Nanobody design against a thylakoid-associated protein from Nostocales

The starting design is a 115-residue nanobody that sits against a mostly helical face of a thylakoid-associated protein from Nostocales, using its three CDR loops and part of its framework. All structures and outcomes here come from computation, not from experiment.

Target sequence, possibly one domain of the protein: MTEQELLEAMKLTIIARDWQGYLSFRRQLIALDPKFQSKMRAFYEELSDADLIAYADYFGFDQKLPNHIKEYLKIKEKAKQEERERLAQERTSAWETTIQSSKPILRKPSKD

Starting nanobody: QVQLQESGGGLVQAGGSLRLSCAVSGISISNRNMYWYRQAPGKQRELVAIIKDDGEGYYADSAKGRFTISRDNTKNTVYLQMDNLKPEDTAVYYCNAYYDDEWYWGQGTQVTVSS

In silico complex, binder last:
Amino acid sequence: MTEQELLEAMKLTIIARDWQGYLSFRRQLIALDPKFQSKMRAFYEELSDADLIAYADYFGFDQKLPNHIKEYLKIKEKAKQEERERLAQERTSAWETTIQSSKPILRKPSKD
Amino acid sequence: QVQLQESGGGLVQAGGSLRLSCAVSGISISNRNMYWYRQAPGKQRELVAIIKDDGEGYYADSAKGRFTISRDNTKNTVYLQMDNLKPEDTAVYYCNAYYDDEWYWGQGTQVTVSS
């Protein structure tokens, strides 16, 4: 396949969220043009924001992503960290509540 | 051996319809995305449609609203319904699959749309 054919296939596979197809075509493109990274910015500019968000959610950060997509990733990571911290606090609070409501009933068995 | 065989092409008047079929042997299509491409004389090859393993179809802009990709997993067959055909749709149409780190292509079926 030619470079242009591979670029167009890569775009449609992103639209389809077909990440394995995308990776296969990208591998072929890198084999044809090892300097493809210089074209990634232009490639990203041809994609809609919805497609770029889906791409970024799957592959993560790339310095050549448009700035607003990189900012989206930053906001998402901050939200994930805040949720992780909240769940840790809820687990601690639930443990404390469980201990209070389950007051130790472990009285030493009487030797009667 | 993985083999794909397209059929259903032919000559049709503009505005008409054709249904292409792609019979697959050697692998099951049930858990695979399947693809249709086309290539007109002197033009670059164009990915036209993808059907995902769950049955959802995705289309190039040139095909949206006119073409429908579908699958019948029990017959191991993929289809491309083409409606409201235009002379610009004239091309050899190929189905293909990605399997075991390789792409497999059929031999293609000619679609010719006369004005």
């Amino acid at each position: 396949m030619t470079e242009q054919e591979l670029l167009e296939a890569m775009k449609l596979t992103i639209i389809a969220r077909d990440w394995q197809g995308y990776l296969s075509f990208r591998r072929q493109l890198i084999a044809l043009d090892p300097k493809f990274q210089s074209k990634m910015r232009a490639f990203y500019e041809e994609l809609s924001d919805a497609d770029l968000i889906a791409y970024a959610d799957y592959f993560g950060f790339d310095q050549k992503l448009p700035n607003h997509i990189k900012e989206y990733l930053k906001i998402k990571e901050k939200a994930k960290q805040e949720e992780r911290e909240r769940l840790a606090q809820e687990r601690t609070s639930a443990w404390e509540t469980t201990i209070q409501s389950s007051k130790p009933i472990l009285r030493k068995p009487s030797k009667d | 051996q993985v083999q794909l065989q397209e059929s259903g092409g032919g000559l049709v008047q503009a505005g008409g319809s054709l249904r292409l079929s792609c019979a697959v042997s050697g692998i099951s299509i049930s858990n695979r995305n399947m693809y249709w491409y086309r290539q007109a004389p002197g033009k670059q090859r164009e990915l036209v449609a993808i059907i995902k393993d769950d049955g959802e179809g995705y289309y190039a802009d040139s095909a949206k609203g006119r073409f429908t990709i579908s699958r019948d997993n029990t017959k191991n067959t993929v289809y491309l319904q083409m409606d409201n055909l235009k002379p610009e749709d004239t091309a050899v149409y190929y189905c293909n699959a990605y399997y075991d780190d390789e792409w497999y292509w059929g031999q293609g079926t000619q679609v010719t749309v006369s004005s």

Numbering is sequential along each chain rather than by an antibody scheme, and residues belong to the nanobody unless marked as the target's. In CDR1, Asn33 and Tyr35 hydrogen-bond to target Asp18. In CDR2, Ile50, Lys52 and Tyr58 cover the target between Leu12 and Arg17. In CDR3, Tyr98, Asp101 and Trp103 meet target Ser24, Phe25 and Arg27, while the framework lies along the target's N-terminal stretch. Each candidate is made from the incumbent, the best design so far, and compared with it.

1. Q: Tyr58 rests on target Ile15 and Ala16, Tyr98 touches target Ser24, and Asp101 forms a salt bridge with target Arg27. What does Tyr58Phe/Tyr98Gln/Asp101Gln do? A: Predicted affinity is far lower, and no reliable pose emerges. Neutral glutamine cannot keep the salt bridge, which may matter, but the three mutations cannot be separated.

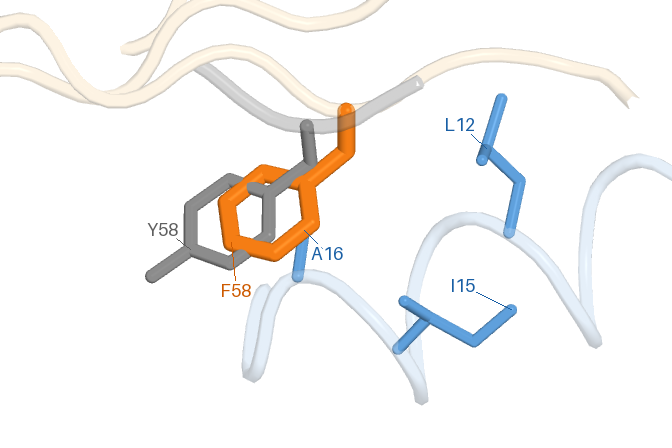
Tyr58Phe beside target Leu12, Ile15 and Ala16, with the old side chain gray, the new one orange and the target blue. Here and below, any dashes link polar atoms that lie close in one sampled model; the description keeps to bonds found in a majority of the models.

2. Q: What about Tyr58Asn/Asp101Glu, which alters the ring on target Ile15 and Ala16 and the partner of target Arg27? A: The candidate is predicted to bind much worse, and its placement is uncertain. Glutamate keeps the charge but reaches farther, while small, polar asparagine probably covers a nonpolar patch poorly. Either could be responsible.

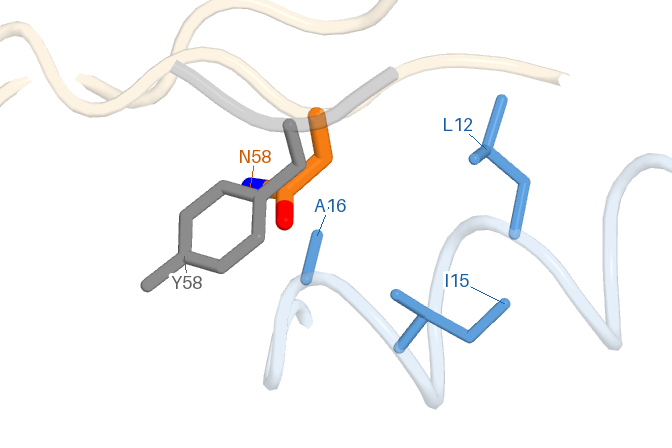
Tyr58Asn with target Leu12, Ile15 and Ala16.

3. Q: Tyr35 hydrogen-bonds to target Asp18, and Trp103 bonds to target Ser24 while lying against it and Phe25. How does Tyr35Arg/Trp103Phe fare? A: The modelled interface deteriorates sharply, leaving no dependable pose. Arginine complements aspartate in charge but may not fit here, and phenylalanine lacks tryptophan's hydrogen-bonding NH.

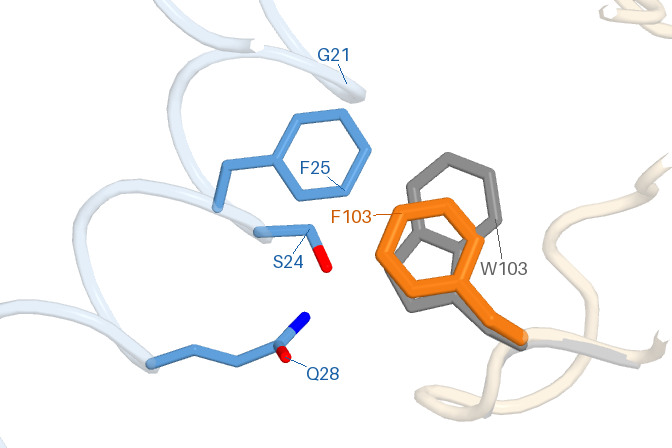
Trp103Phe overlaid on the earlier pose, near target Gly21, Ser24, Phe25 and Gln28.

4. Q: Lys52 hydrogen-bonds to the backbone of target Ala16 and Arg17, and Trp103 covers target Ser24 and Phe25. What follows from Lys52Ile/Trp103Asn? A: Predicted affinity falls steeply, and the complex is not confidently placed. Isoleucine's side chain cannot donate hydrogen bonds and asparagine has no broad ring, so two anchors may be lost together.

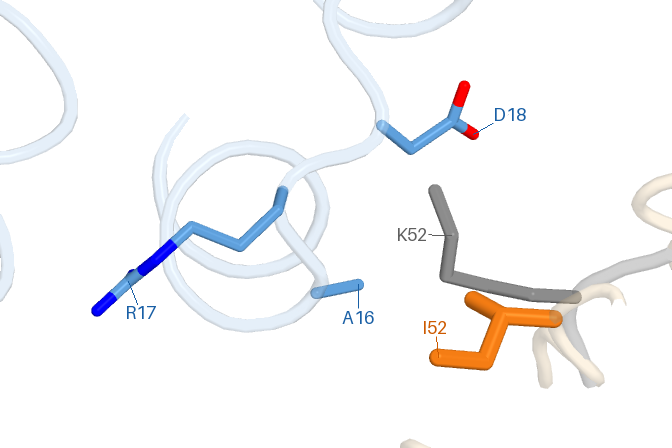
Lys52Ile with target Ala16, Arg17 and Asp18.

5. Q: Ile50 nestles against target Leu12, Thr13 and Ala16, next to Tyr58 on target Ile15 and Ala16. What is the effect of Ile50His/Tyr58Phe? A: Predicted binding is much worse, with no settled pose. A flat, polar histidine plausibly suits this largely nonpolar spot poorly, though it is not tested alone.

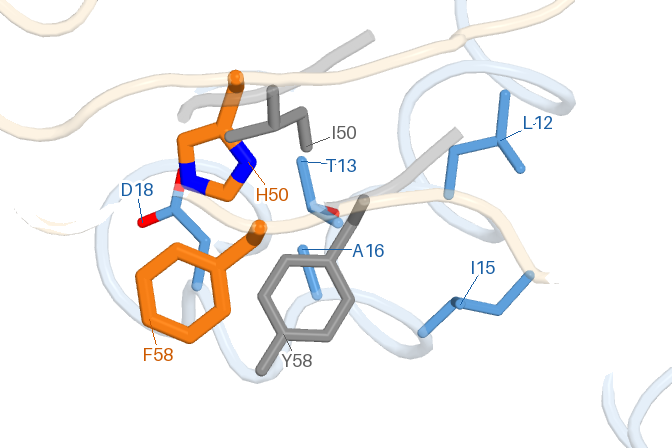
Ile50His/Tyr58Phe with target Leu12, Thr13, Ile15 and Ala16.

6. Q: How does Tyr35Leu/Tyr58Phe do, changing the residue bonded to target Asp18 and the ring over target Ile15 and Ala16? A: The modelled interface deteriorates badly, and the pose is unreliable. Both mutations remove a hydroxyl, but only that of Tyr35 has a hydrogen-bond partner on the target, making it the likelier loss.

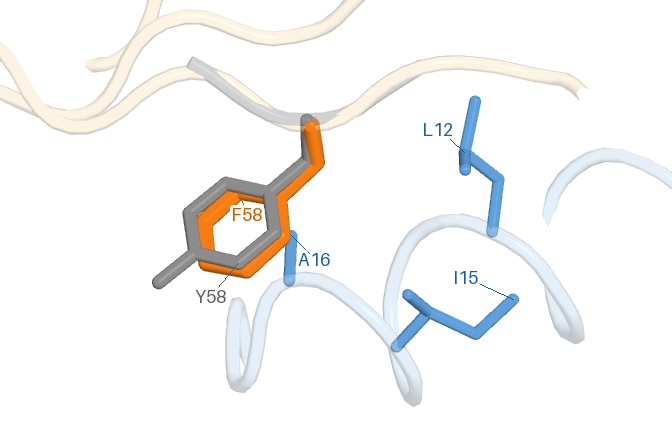
Tyr58Phe superimposed on the earlier pose, beside target Leu12, Ile15 and Ala16.

7. Q: Tyr98 in CDR3 touches target Ser24. What does Tyr98Leu do alone? A: Predicted affinity is higher, and this candidate becomes the incumbent. Leu98 leans on target Gln20 instead. A smaller aliphatic side chain may settle more easily against this helix.

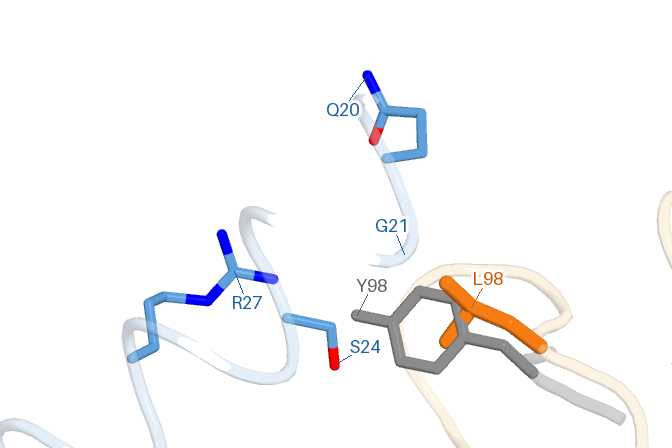
Tyr98Leu with target Gln20, Gly21, Ser24 and Arg27.

8. Q: Ile50 contacts target Leu12, Thr13 and Ala16, Lys52 bonds to the target backbone, and Leu98 meets target Gln20. What comes of Ile50Leu/Lys52Glu/Leu98Thr? A: The candidate is predicted to bind far worse and has no trustworthy pose. Glutamate puts a negative charge near backbone carbonyls and target Asp18, a plausible penalty, but the other two mutations also reshape contacts.

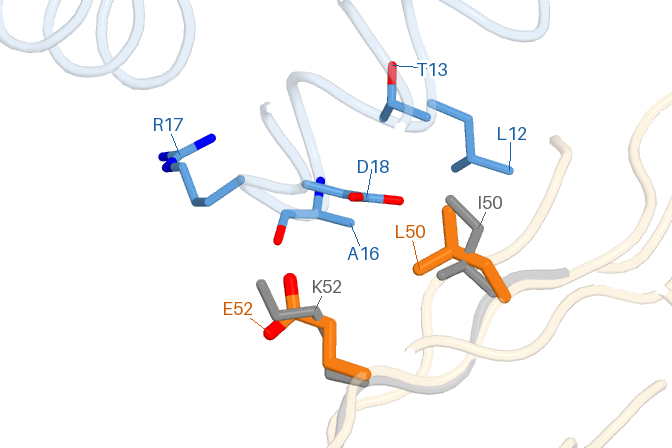
Ile50Leu/Lys52Glu placed on the earlier pose, with target Leu12, Thr13, Ala16, Arg17 and Asp18.

9. Q: What happens when Ile50Val takes one carbon from the side chain touching target Leu12, Thr13 and Ala16? A: Predicted affinity is much lower. Val50 reaches only target Leu12, and the salt bridge from Asp101 to target Arg27 disappears. The shorter side chain probably leaves a gap and lets the nanobody shift.

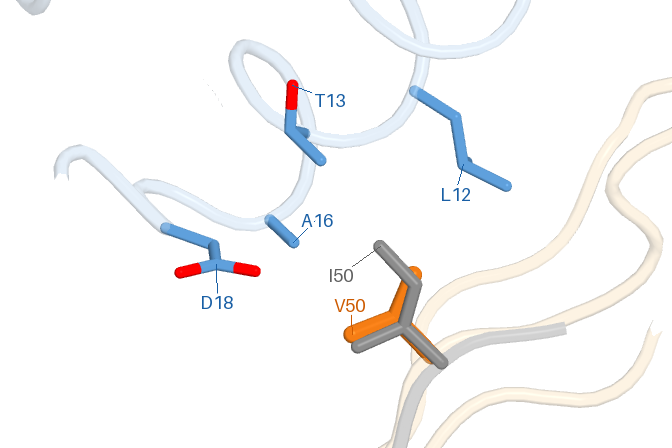
Ile50Val with target Leu12, Thr13, Ala16 and Asp18.

10. Q: Asp53 in CDR2 and Tyr99 in CDR3 make no lasting target contact, while Tyr58 lies on target Ile15 and Ala16. How does Asp53Pro/Tyr58Phe/Tyr99Ile compare? A: The modelled interface improves, and all three mutations are carried forward. Phe58 keeps the same contacts, so the hydroxyl appears dispensable, and Pro53 and Ile99 still have no steady partner. Loop shape could be involved, but no single mutation can be credited.

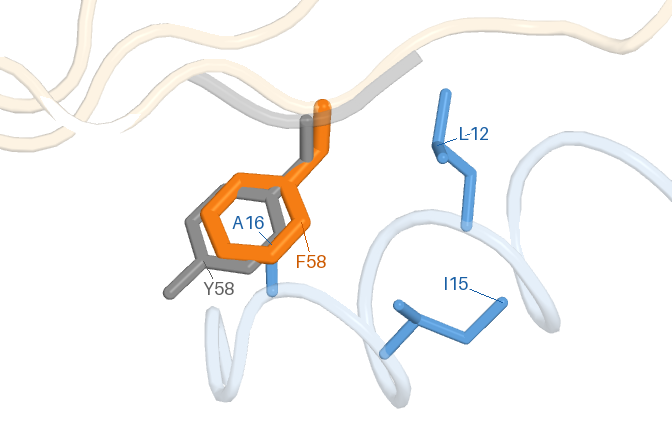
Tyr58Phe with target Leu12, Ile15 and Ala16.

11. Q: Tyr35 bonds to and presses against target Asp18, Phe58 covers target Ile15 and Ala16, and Tyr59 grazes target Leu12. What does Tyr35Phe/Phe58Glu/Tyr59Asn bring? A: Predicted binding is far worse, with no convincing placement. Losing a hydrogen bond and putting a charge on a nonpolar patch could both contribute.

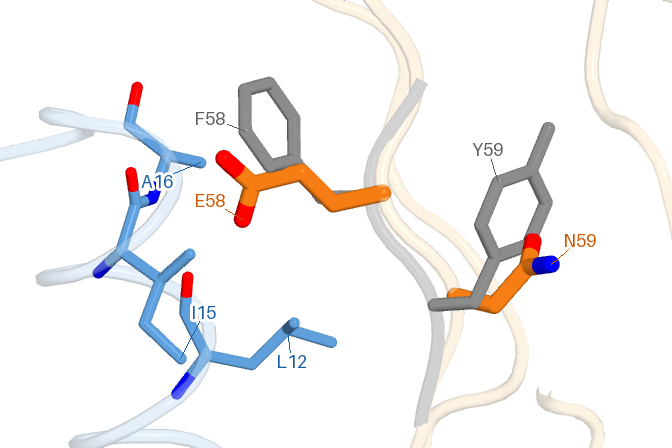
Phe58Glu/Tyr59Asn overlaid on the earlier pose, near target Leu12, Ile15 and Ala16.

12. Q: Neither Ser28 in CDR1 nor Glu102 in CDR3 touches the target consistently. What does Ser28Thr/Glu102Ile do? A: The candidate is predicted to bind better and takes over as incumbent. Neither new residue makes a steady contact, so the contacts do not explain the gain.

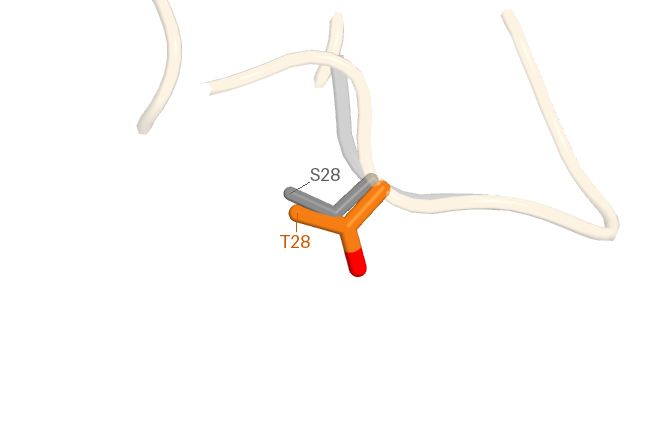
Ser28Thr, with no target residue close enough to draw.

13. Q: What about Tyr35Phe/Tyr59Arg, at the hydrogen bond to target Asp18 and the glancing contact with target Leu12? A: Predicted affinity drops greatly, and the pose becomes uncertain. Phenylalanine keeps the ring but not the hydroxyl, which suggests that the bond matters, although Arg59 may share the blame.

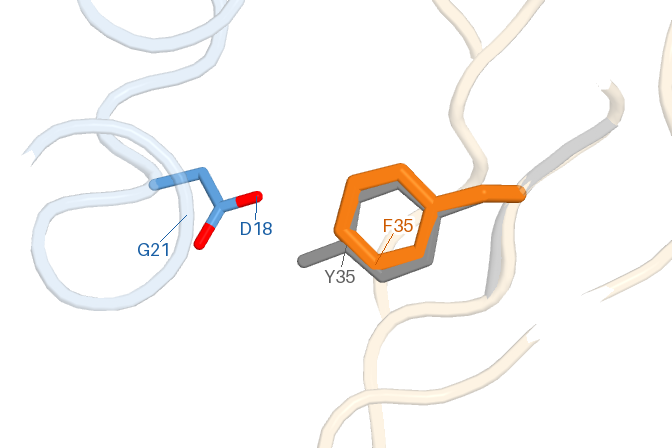
Tyr35Phe placed on the earlier pose, with target Asp18 and Gly21.

14. Q: Leu98 rests on target Gln20. How does the reversion Leu98Tyr fare in this background? A: The modelled interface deteriorates, so leucine stays. Tyr98 touches target Gln20 and Ser24 and hydrogen-bonds to target Arg27, yet these extra contacts bring no benefit. The result agrees with candidate 7, perhaps because the ring is harder to accommodate.

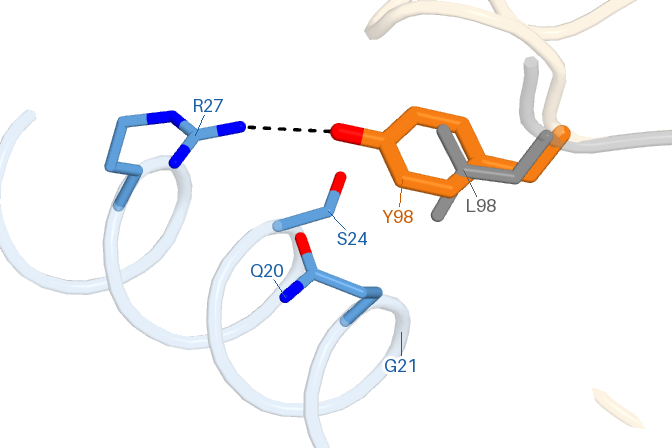
Leu98Tyr with target Gln20, Gly21, Ser24 and Arg27.

15. Q: Ile50 now sits against target Leu12 and Thr13. What does Ile50Val do in this incumbent? A: Predicted affinity is again much lower. Val50 keeps only target Leu12, while Leu98 picks up target Ser24 and framework Glu46 loses target Glu5. This again suggests that an underfilled spot shifts the wider interface.

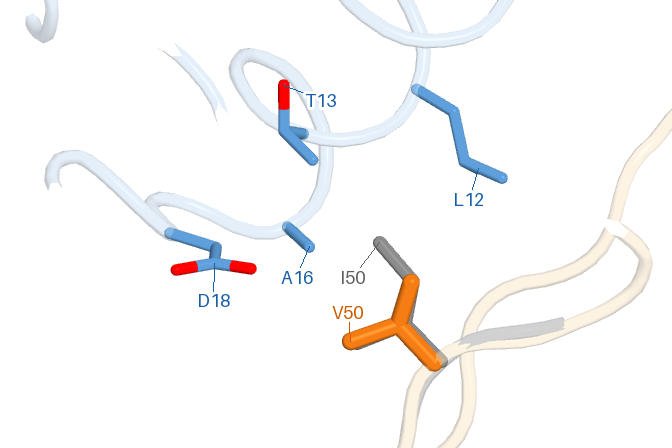
Ile50Val near target Leu12, Thr13, Ala16 and Asp18.

16. Q: Tyr35 holds target Asp18, Tyr59 brushes target Leu12, and Asp101 pairs with target Arg27. What results from Tyr35Thr/Tyr59Leu/Asp101Tyr? A: The candidate is predicted to bind much worse, without a credible pose. Threonine's hydroxyl probably falls short of target Asp18, and tyrosine cannot form the salt bridge, but the individual costs are unknown.

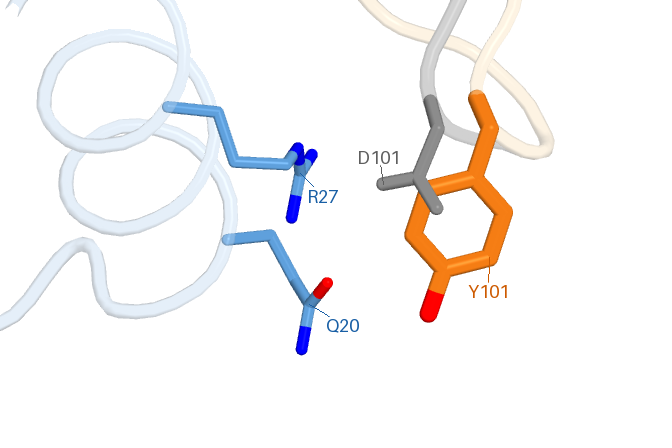
Asp101Tyr superimposed on the earlier pose, with target Gln20 and Arg27.

17. Q: Phe58 spans target Leu12, Ile15 and Ala16. What does Phe58Glu do alone? A: The modelled interface deteriorates severely, and no firm pose remains. A carboxylate is probably costly to bury against three nonpolar side chains. This mutation alone may be enough to account for candidate 11.

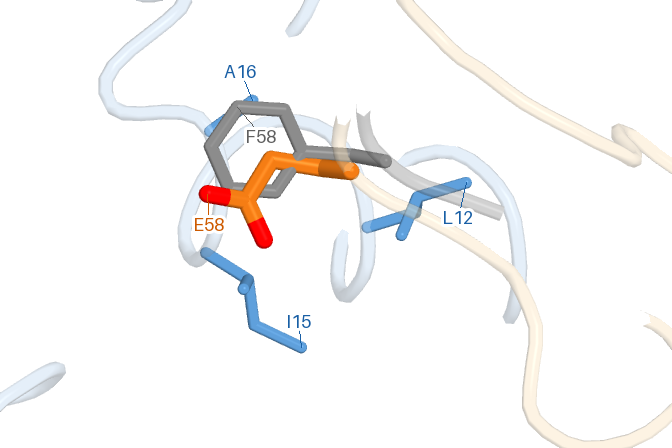
Phe58Glu with target Leu12, Ile15 and Ala16.

18. Q: What is the effect of Ile50Arg, at the contact with target Leu12 and Thr13? A: Predicted affinity is far lower, and the nanobody cannot be placed with confidence. Long, charged arginine likely fits poorly in a snug, mostly nonpolar site, even with target Asp18 nearby.

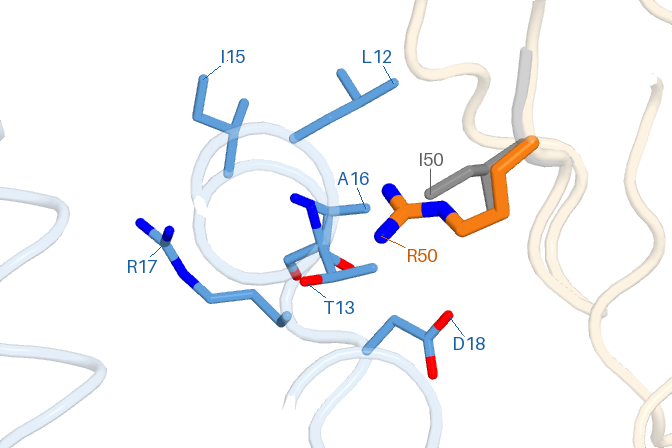
Ile50Arg overlaid on the earlier pose, among target Leu12, Thr13, Ile15, Ala16, Arg17 and Asp18.

The best design overall is candidate 12, which carries Ser28Thr/Asp53Pro/Tyr58Phe/Tyr98Leu/Tyr99Ile/Glu102Ile. It is predicted to bind far better than the starting design, and its interface is modelled with confidence.

Final nanobody: QVQLQESGGGLVQAGGSLRLSCAVSGITISNRNMYWYRQAPGKQRELVAIIKPDGEGFYADSAKGRFTISRDNTKNTVYLQMDNLKPEDTAVYYCNALIDDIWYWGQGTQVTVSS

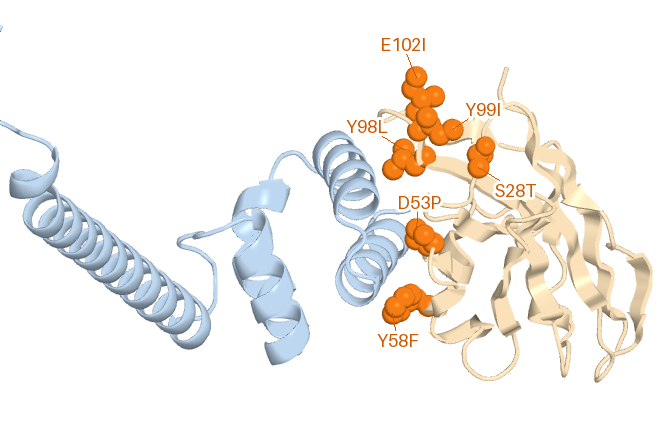
The whole final complex, with the target pale blue, the nanobody pale orange and the side chains that differ from the start as orange spheres.

The predictions favor nonpolar cover for target Leu12, Thr13, Ile15 and Ala16, with isoleucine at nanobody position 50 and an aromatic ring at 58, supported by framework Leu47. At 98, beside target Gln20, they prefer leucine to tyrosine despite its fewer contacts. Thr28, Pro53, Ile99 and Ile102 come with predicted gains, but have no steady contacts and are never tested singly.

Around this core, the predictions favor keeping the polar anchors: Asn33 and Tyr35 on target Asp18, Lys52 on the backbone of target Ala16 and Arg17, Asp101 on target Arg27, and Trp103 on target Ser24 and Phe25. This evidence is less direct, since Asn33 is never mutated and the others change only in combination. The clearest things to avoid are shortening position 50, placing a charge at 50 or 58, and assuming that more contacts mean higher predicted affinity.